Scientist: A tryptophan stands out at this site, set in a helix with largely nonpolar neighbors. The target is a tail assembly chaperone from Actinomycetaceae, or possibly one domain of it: MTTPNQNTTVLTLATIRKDAPKPAEERTFIFRIAQGKEITFGDALRWTGERALRAKPLIDALTGDGVELGVNQAMKYWLSEEDYAELAAADMSAIDRLTLFKQVVSWATAGLSVGE

The starting design is a 94-residue minibinder: GEEEDEEDAEEVAILLLMFLLAVLDFFKVFLKVLSRNIDDPKVIEEAEEYLEKALESMEKKVDELPGEDAPEYKERVHKAIRNLKRLIRARRRR

Predicted starting complex, target first:
């Protein structure tokens, strides 16, 4: 059983590496759509450069398309295919989806604000 | 006028401006990821030019919004655009 704040349980490695530097833990943002239904946003600051470059068409969508479409494209890019399907099926308005996007982005940029 | 749609138009403008503020924050993340993970300065320069072009498009879109709808949001977006342009230029000079 894993806690909501952890990716997986790695019992053997954790035990062996007590005195070694721990692998960096991934920050995640969890949004609970309903009881028992959660989606997870990974930390975009940890995206590979190649993944970030694939987001160039997303930049066009975010600056050229309507709000609802731009938010949906950003969520599709950020989430796993399974989690995006859960979000797309959720009973949420366009404003709800924009509010979620805003909060996820704010969370993602928090480290940048400290580092300026 | 006879337009209840004027109130809807203002509401749509506010929604768009709130969206653009979130997009500008996302662009900061995008720029940071690229700078961390790509060593080729030509690739970084291309991405920065692409981003500046997007910012100019966004600025024009904000300027074309009707009337004096949501002037505080417009000002916040303009400030965010200026700040991000400044960040891009600072990176170019190292």
């Amino acid at each position: 059983m894993t806690t909501p704040n952890q990716n997986t349980t790695v019992l053997t490695l954790a035990t062996i590496r007590k005195d070694a530097p721990k692998p960096a833990e991934e920050r995640t943002f969890i949004f609970r759509i309903a009881q028992g239904k959660e989606i997870t946003f990974g930390d975009a600051l940890r995206w590979t450069g190649e993944r970030a470059l694939r987001a160039k068409p997303l930049i066009d969508a975010l600056t050229g398309d309507g709000v609802e479409l731009g938010v949906n494209q950003a969520m599709k890019y950020w989430l796993s295919e399974e989690d995006y399907a859960e979000l797309a099926a959720a009973d949420m308005s366009a404003i709800d989806r924009l509010t979620l996007f805003k909060q996820v982005v704010s969370w993602a940029t928090a480290g940048l604000s400290v580092g300026e | 006028g006879e337009e209840e749609d004027e109130e809807d138009a203002e509401e749509v403008a506010i929604l768009l401006l709130m969206f653009l503020l979130a997009v500008l924050d996302f662009f900061k993340v995008f720029l940071k990821v690229l700078s961390r993970n790509i060593d080729d300065p030509k690739v970084i320069e291309e991405a920065e030019e692409y981003l500046e072009k997007a910012l100019e498009s966004m600025e024009k879109k904000v300027d074309e919004l009707p009337g004096e709808d949501a002037p505080e949001y417009k000002e916040r977006v303009h400030k965010a655009i200026r700040n991000l342009k400044r960040l891009i230029r600072a990176r170019r000079r190292r």

Colleague: Nothing here is measured; structures and outcomes alike come from a predictive model. The binder lays two helices against the target, and the first reaches that tryptophan, target Trp78. Each step mutates the best binder so far, the parent.

Scientist: Would Ala22→Tyr/Asp25→Trp/Leu51→Trp outcompete the starting design?

Colleague: No, it is predicted to lose badly, with no reliable bound structure. Ala22 originally meets target Phe101 and Lys102, Asp25 meets Thr109, and Leu51 meets Ile59. Large rings at these occupied spots may simply not fit.

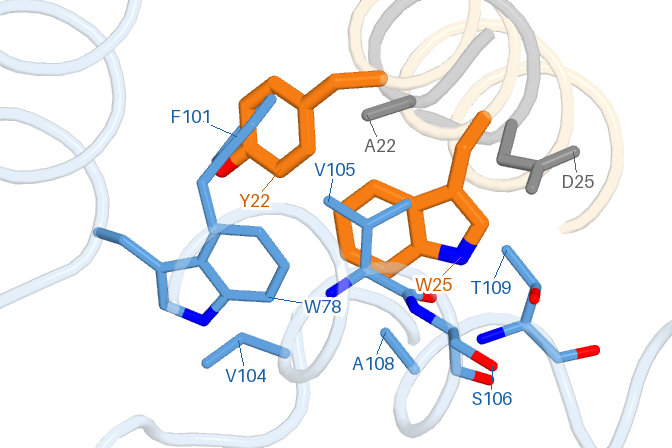
Ala22→Tyr/Asp25→Trp overlaid on the parent's pose near target Phe101, Val105 and Thr109, with old side chains gray, new ones orange and target residues blue. In every panel, a dashed line is a polar contact in that particular model; the text follows the consensus of the predictions, so the two can differ.

Scientist: Is Val23→Ile/Ser57→Lys expected to enhance or reduce affinity?

Colleague: Expected to enhance it, so this becomes the parent. Ile23 keeps valine's contact with target Leu62, perhaps filling the space better. Lys57 grazes target Asp60 and Thr63, where serine had no lasting partner. Binder Phe30 gains target Lys56, while binder Phe19 loses Leu62 and Phe101, and binder Phe26 loses Leu58. Either mutation could be responsible.

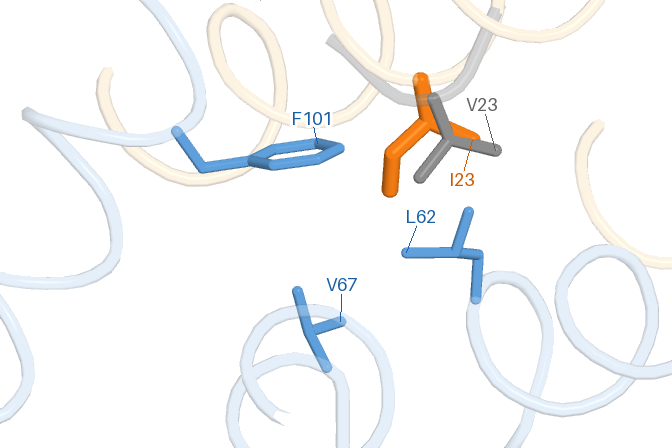
Val23→Ile with target Leu62, Val67 and Phe101.

Scientist: Does Leu15→Lys/Asp25→His/Ala47→Ser retain, exceed or fall short of the parent's binding?

Colleague: It falls far short in the prediction. Leu15 rests against target Ile95, a contact lysine gives up. His25 still meets target Thr109, and Ser47 skims target Leu53 as well as the Lys56 that alanine brushed. A charge facing a nonpolar patch is a plausible cause.

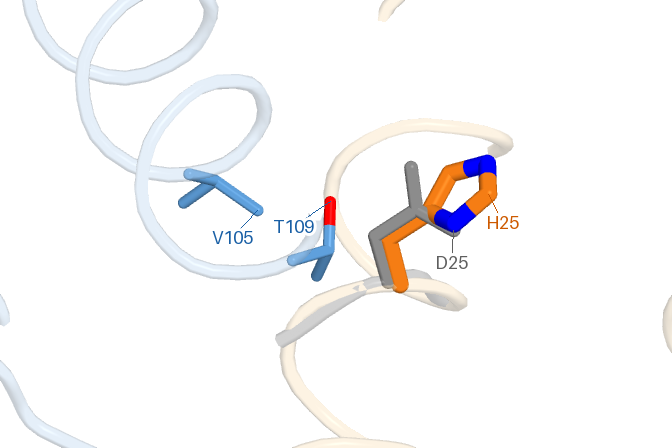
Asp25→His with target Val105 and Thr109.

Scientist: Any binding penalty from Asp25→Tyr/Phe30→Tyr/Leu34→Pro?

Colleague: Yes, a large predicted one, and the binder's placement becomes uncertain. In the parent, Asp25 touches target Thr109, Phe30 lies against Ala52, Lys56 and Ile59, and Leu34 covers Ala52 and Leu53. Proline could disrupt the helix, and Tyr30 might bury a hydroxyl.

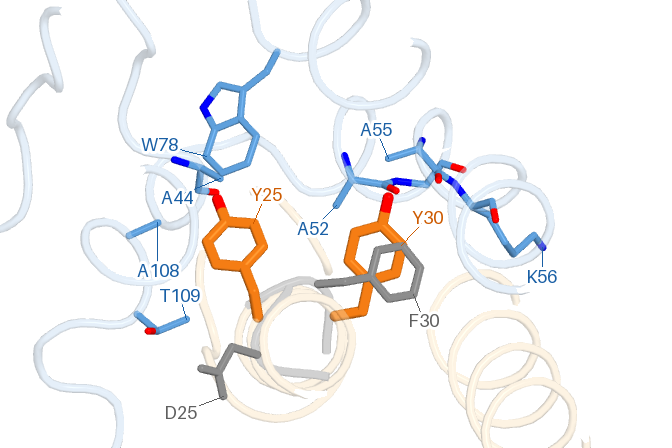
Asp25→Tyr/Phe30→Tyr overlaid on the parent's pose near target Ala52, Lys56 and Thr109.

Scientist: Is Leu16→Trp/Phe19→Val/Asp25→Gln a stronger or weaker binder?

Colleague: Neither; it is modelled about on par, so the parent stays. Trp16 settles against target Val67, which leucine only grazed. Val19 keeps target Leu98, and Gln25 keeps Thr109. Position 19 seems not to need a ring, though Trp16 could be compensating.

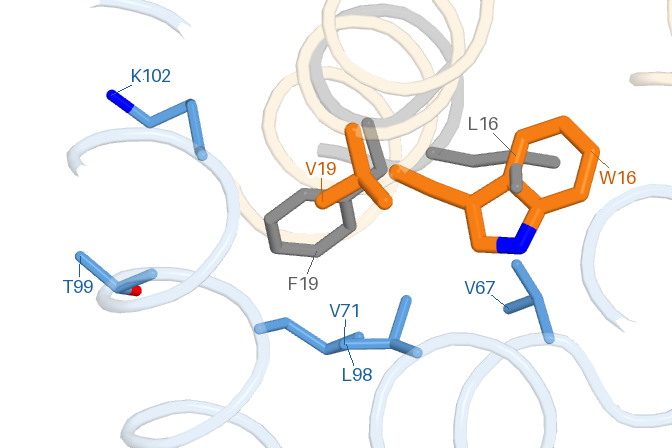
Leu16→Trp/Phe19→Val with target Val67, Val71 and Leu98.

Scientist: Where does Phe19→Met/Leu51→Val land relative to the parent?

Colleague: Above it in predicted binding, and both mutations carry forward. Met19 holds the contact with target Leu98, while Val51 touches target Ile59 more lightly than leucine did. Binder Phe26 trades target Trp47 for Leu58. Flexible methionine may let the helix seat better, but the contacts offer no clear explanation.

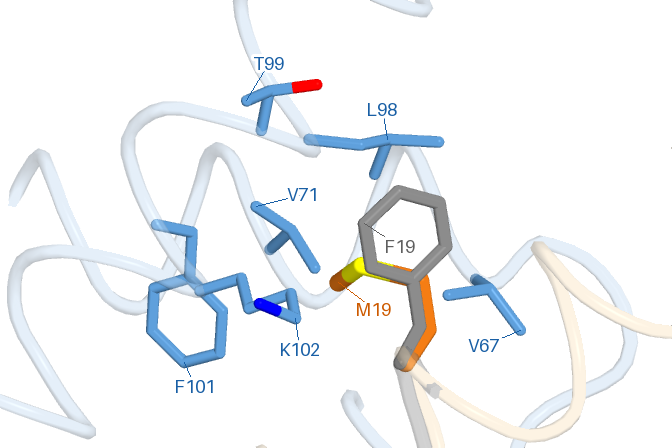
Phe19→Met with target Val71, Leu98 and Phe101.

Scientist: Would Tyr50→Phe/Ala54→Ser outcompete the parent?

Colleague: No, plausibly it would lose. Phe50 still lies against target Lys56, Ile59 and Asp60, but lacks the hydroxyl that hydrogen-bonds to Asp60. Ser54 sits more firmly on target Thr63 than alanine did, and binder Leu15 and Phe26 gain contact with target Ile95 and Ile59, respectively. The lost hydrogen bond may outweigh that packing.

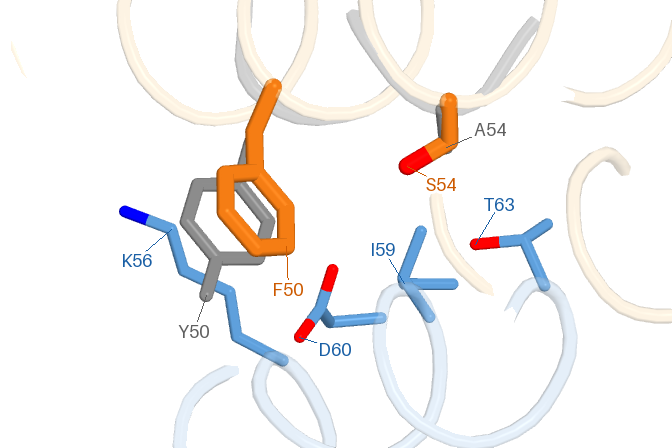
Tyr50→Phe/Ala54→Ser with target Lys56, Ile59, Asp60 and Thr63.

Scientist: Should Ile23→Trp/Ala54→Val enhance or reduce affinity?

Colleague: A sharp reduction is expected, with no dependable complex. The parent's Ile23 meets target Leu62, and its Ala54 brushes Ile59 and Thr63. A space that accepts valine or isoleucine may be too tight for tryptophan, and Val54 adds bulk too.

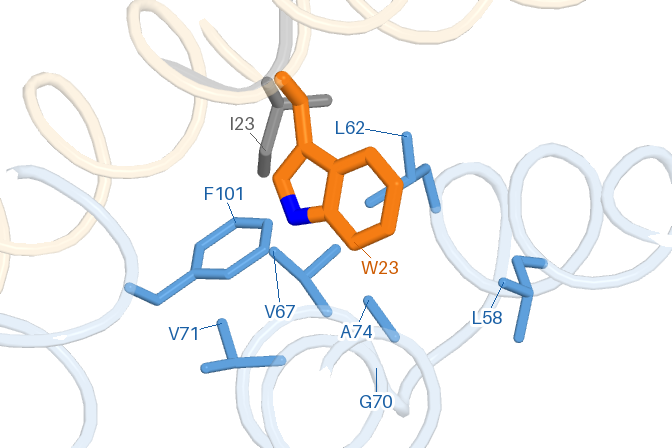
Ile23→Trp with target Leu58, Leu62, Val71 and Phe101.

Scientist: Does Ala22→Gln/Phe30→Arg/Asn37→Ser retain the parent's binding?

Colleague: It is computed to fall far short, without a convincing docked position. The parent's Ala22 meets target Lys102, and its Asn37 meets Gly49. Arg30 is a likely culprit, bringing positive charge beside target Lys56 and the nonpolar Ala52 and Ile59 that phenylalanine covered.

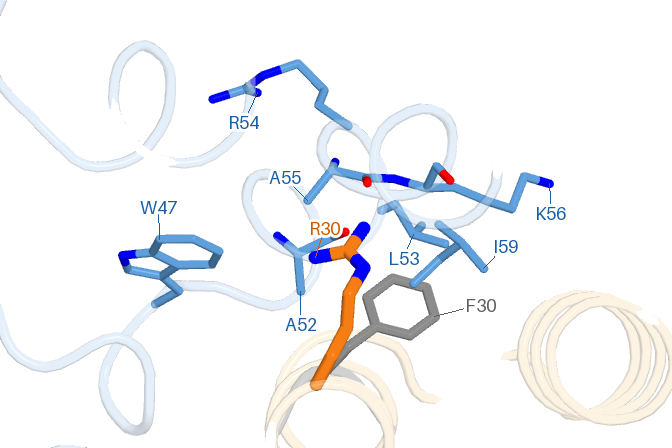
Phe30→Arg overlaid on the parent's pose near target Ala52, Lys56 and Ile59.

Scientist: Is there a binding penalty for Leu15→Ser/Phe26→Met?

Colleague: Yes, the model predicts a heavy one. Phe26 spans target Leu58, Leu62, Trp78 and Val105. Methionine keeps Trp78 and Val105 and picks up Trp47, but loses both leucines, suggesting this pocket suits a broad ring. Ser15 also gives up leucine's light touch on target Ile95, so the blame may be shared.

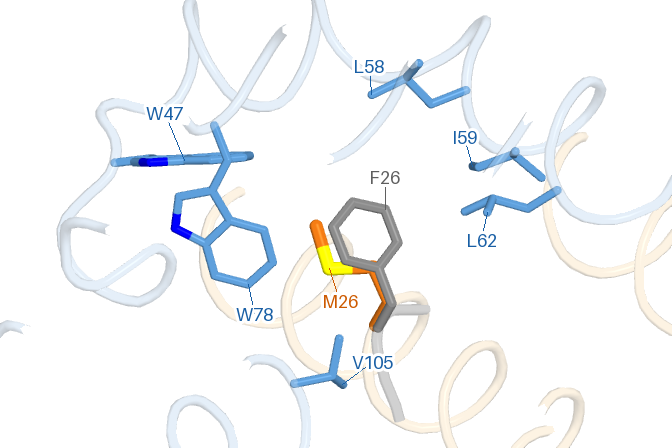
Phe26→Met with target Trp47, Leu58, Leu62, Trp78 and Val105.

Scientist: Does Met18→Trp/Phe27→Trp bind more strongly or more weakly?

Colleague: Much more weakly, by prediction. Yet the partners are unchanged: target Lys102 for position 18, and Ile59 and Thr63 for position 27. Crowding is possible, but the contacts don't account for the drop.

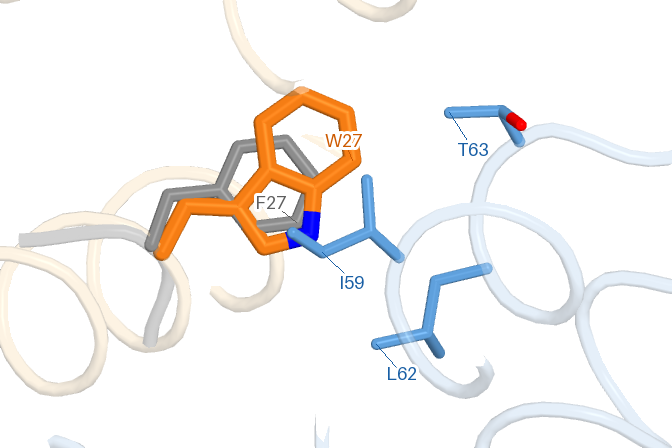
Phe27→Trp with target Ile59, Leu62 and Thr63.

Scientist: Where does Phe27→Met/Phe30→Gly land?

Colleague: Far below the parent in predicted binding, and no trustworthy arrangement emerges. The two rings flank target Ile59, with Phe27 also reaching Thr63, and Phe30 reaching Ala52 and Lys56. Removing both probably uncovers much nonpolar surface, and glycine tends to loosen a helix.

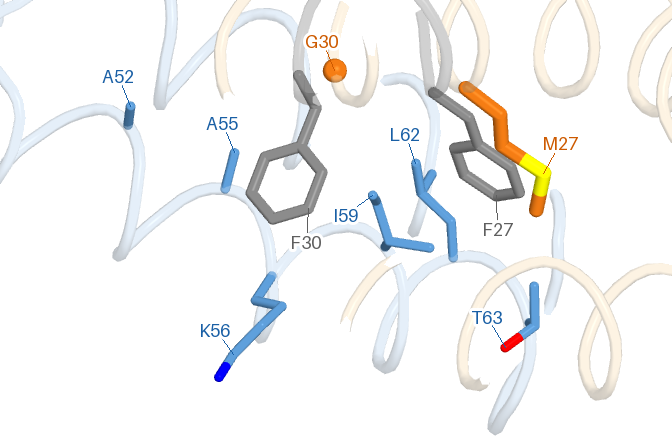
Phe27→Met/Phe30→Gly with target Ala52, Lys56, Ile59 and Thr63.

Scientist: Would Leu15→Phe/Ala22→Gly outcompete the parent?

Colleague: Plausibly not; they look evenly matched, and the parent stays. Phe15 engages target Ile95 and Leu98, where leucine only skimmed Ile95. Gly22 loses target Lys102 and just brushes Val105. Binder Phe26 adds target Ile59 and Phe101, and binder Phe27 adds Leu62. Glycine's cost to the helix may offset the extra packing.

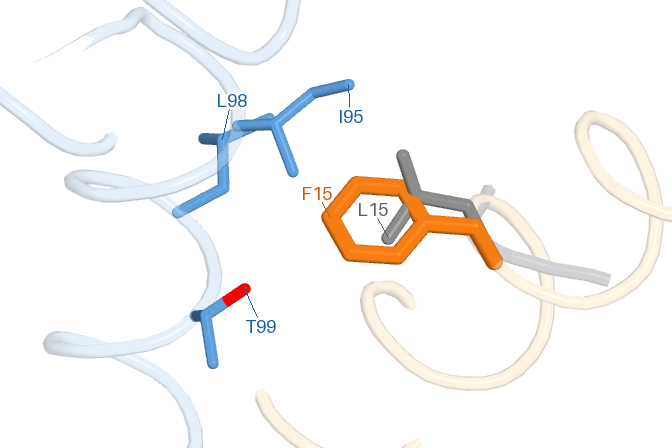
Leu15→Phe with target Ile95, Leu98 and Thr99.

Scientist: Is Leu24→Val/Val29→Ile/Tyr50→His expected to enhance or reduce affinity?

Colleague: Expected to enhance it, making this the new parent. Ile29 keeps target Ala44 and Leu45 and swaps Thr109 for Ala108. His50 preserves tyrosine's packing and its hydrogen bond to target Asp60, consistent with that bond mattering. Position 24 has no lasting target contact either way. Binder Leu15 gains target Leu98, and binder Ile38 gains Leu53. No single mutation can take the credit.

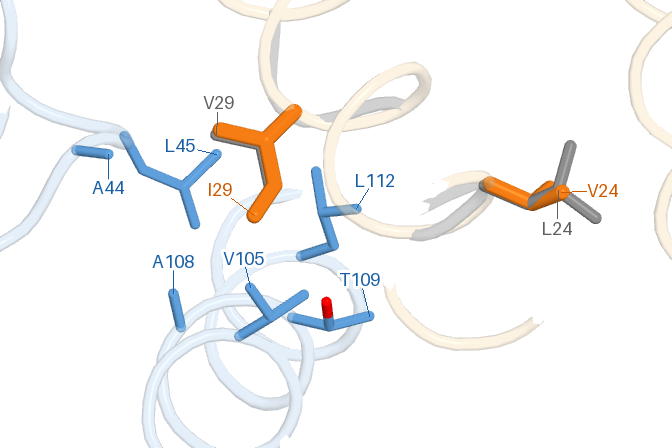
Leu24→Val/Val29→Ile with target Ala44, Leu45, Ala108 and Thr109.

Scientist: Does Lys32→His/Asp39→Ser retain, exceed or fall short of that parent's binding?

Colleague: It is predicted to retain it, so neither is kept. His32 meets target Leu112 as lysine did, and loop position 39 stays clear of the target. Binder Leu15 and Ile38 lose their newly gained contacts, apparently at little cost.

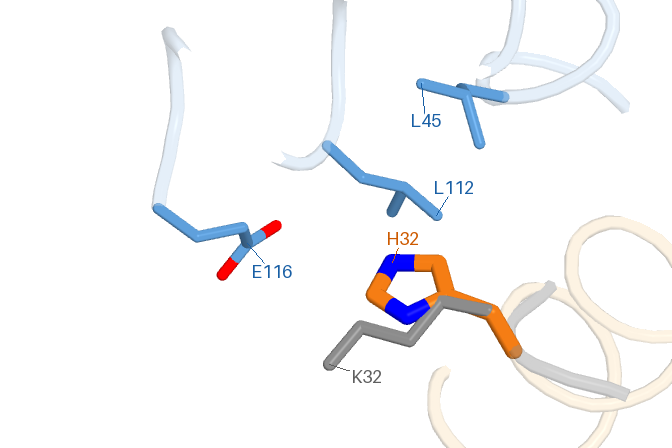
Lys32→His with target Leu45, Leu112 and Glu116.

Scientist: Any binding penalty from Asp25→Asn/Met58→Leu?

Colleague: None predicted, and no bonus either, so the parent stands. Asn25 keeps target Thr109, suggesting the charge is dispensable, and Leu58 keeps Thr63. Binder Lys57 and Lys61 now rest against Thr63, but Lys61 loses its hydrogen bond to that residue's backbone, and the same Leu15 and Ile38 contacts disappear.

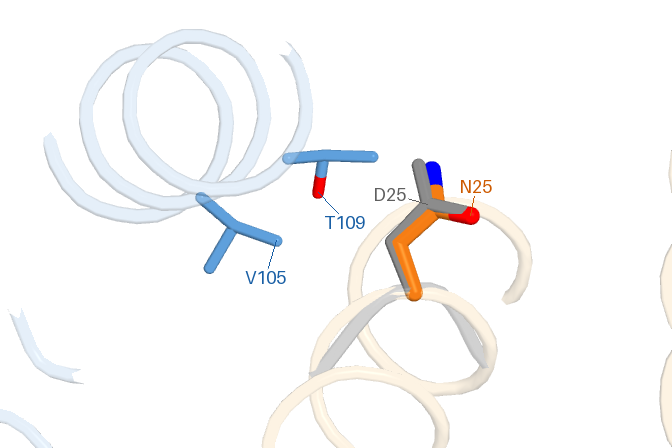
Asp25→Asn with target Val105 and Thr109.

Scientist: Which design comes out best overall?

Colleague: The one carrying Phe19→Met/Val23→Ile/Leu24→Val/Val29→Ile/Tyr50→His/Leu51→Val/Ser57→Lys. It is predicted to bind far better than the start, with a confidently modelled interface: GEEEDEEDAEEVAILLLMMLLAIVDFFKIFLKVLSRNIDDPKVIEEAEEHVEKALEKMEKKVDELPGEDAPEYKERVHKAIRNLKRLIRARRRR

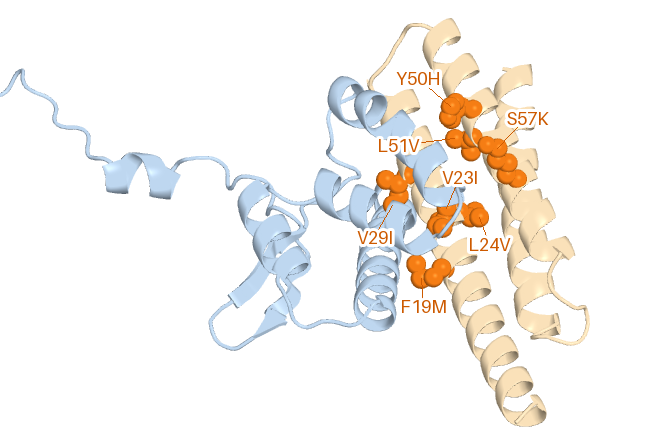
The final complex, with the target pale blue, the binder pale orange and side chains that differ from the start as orange spheres.

Scientist: So what does this target want from a binder?

Colleague: The predictions favor a nonpolar helical face built around binder Phe26, in the pocket by target Trp78, and binder Phe27 and Phe30, around target Ile59. Medium-sized nonpolar side chains complete it: Met19 at target Leu98 and Phe101, Ile23 at Leu62, and Ile29, Val33 and Leu34 across Leu45, Ala52 and Leu53. Binder position 15 does best kept nonpolar.

On the second helix, they favor a ring at binder position 50 that can hydrogen-bond to target Asp60. The best design also keeps binder Glu46 in a salt bridge with target Lys56, and binder Lys61 hydrogen-bonded to the backbone of target Thr63 and Gly64, though neither is mutated here.

Binder position 25 tolerates aspartate, asparagine or glutamine. The predictions argue against rings there, anything larger than alanine at 22, tryptophan at 23, proline in the first helix, and replacing the three central phenylalanines. Since every step combines mutations, each single-position preference remains an inference.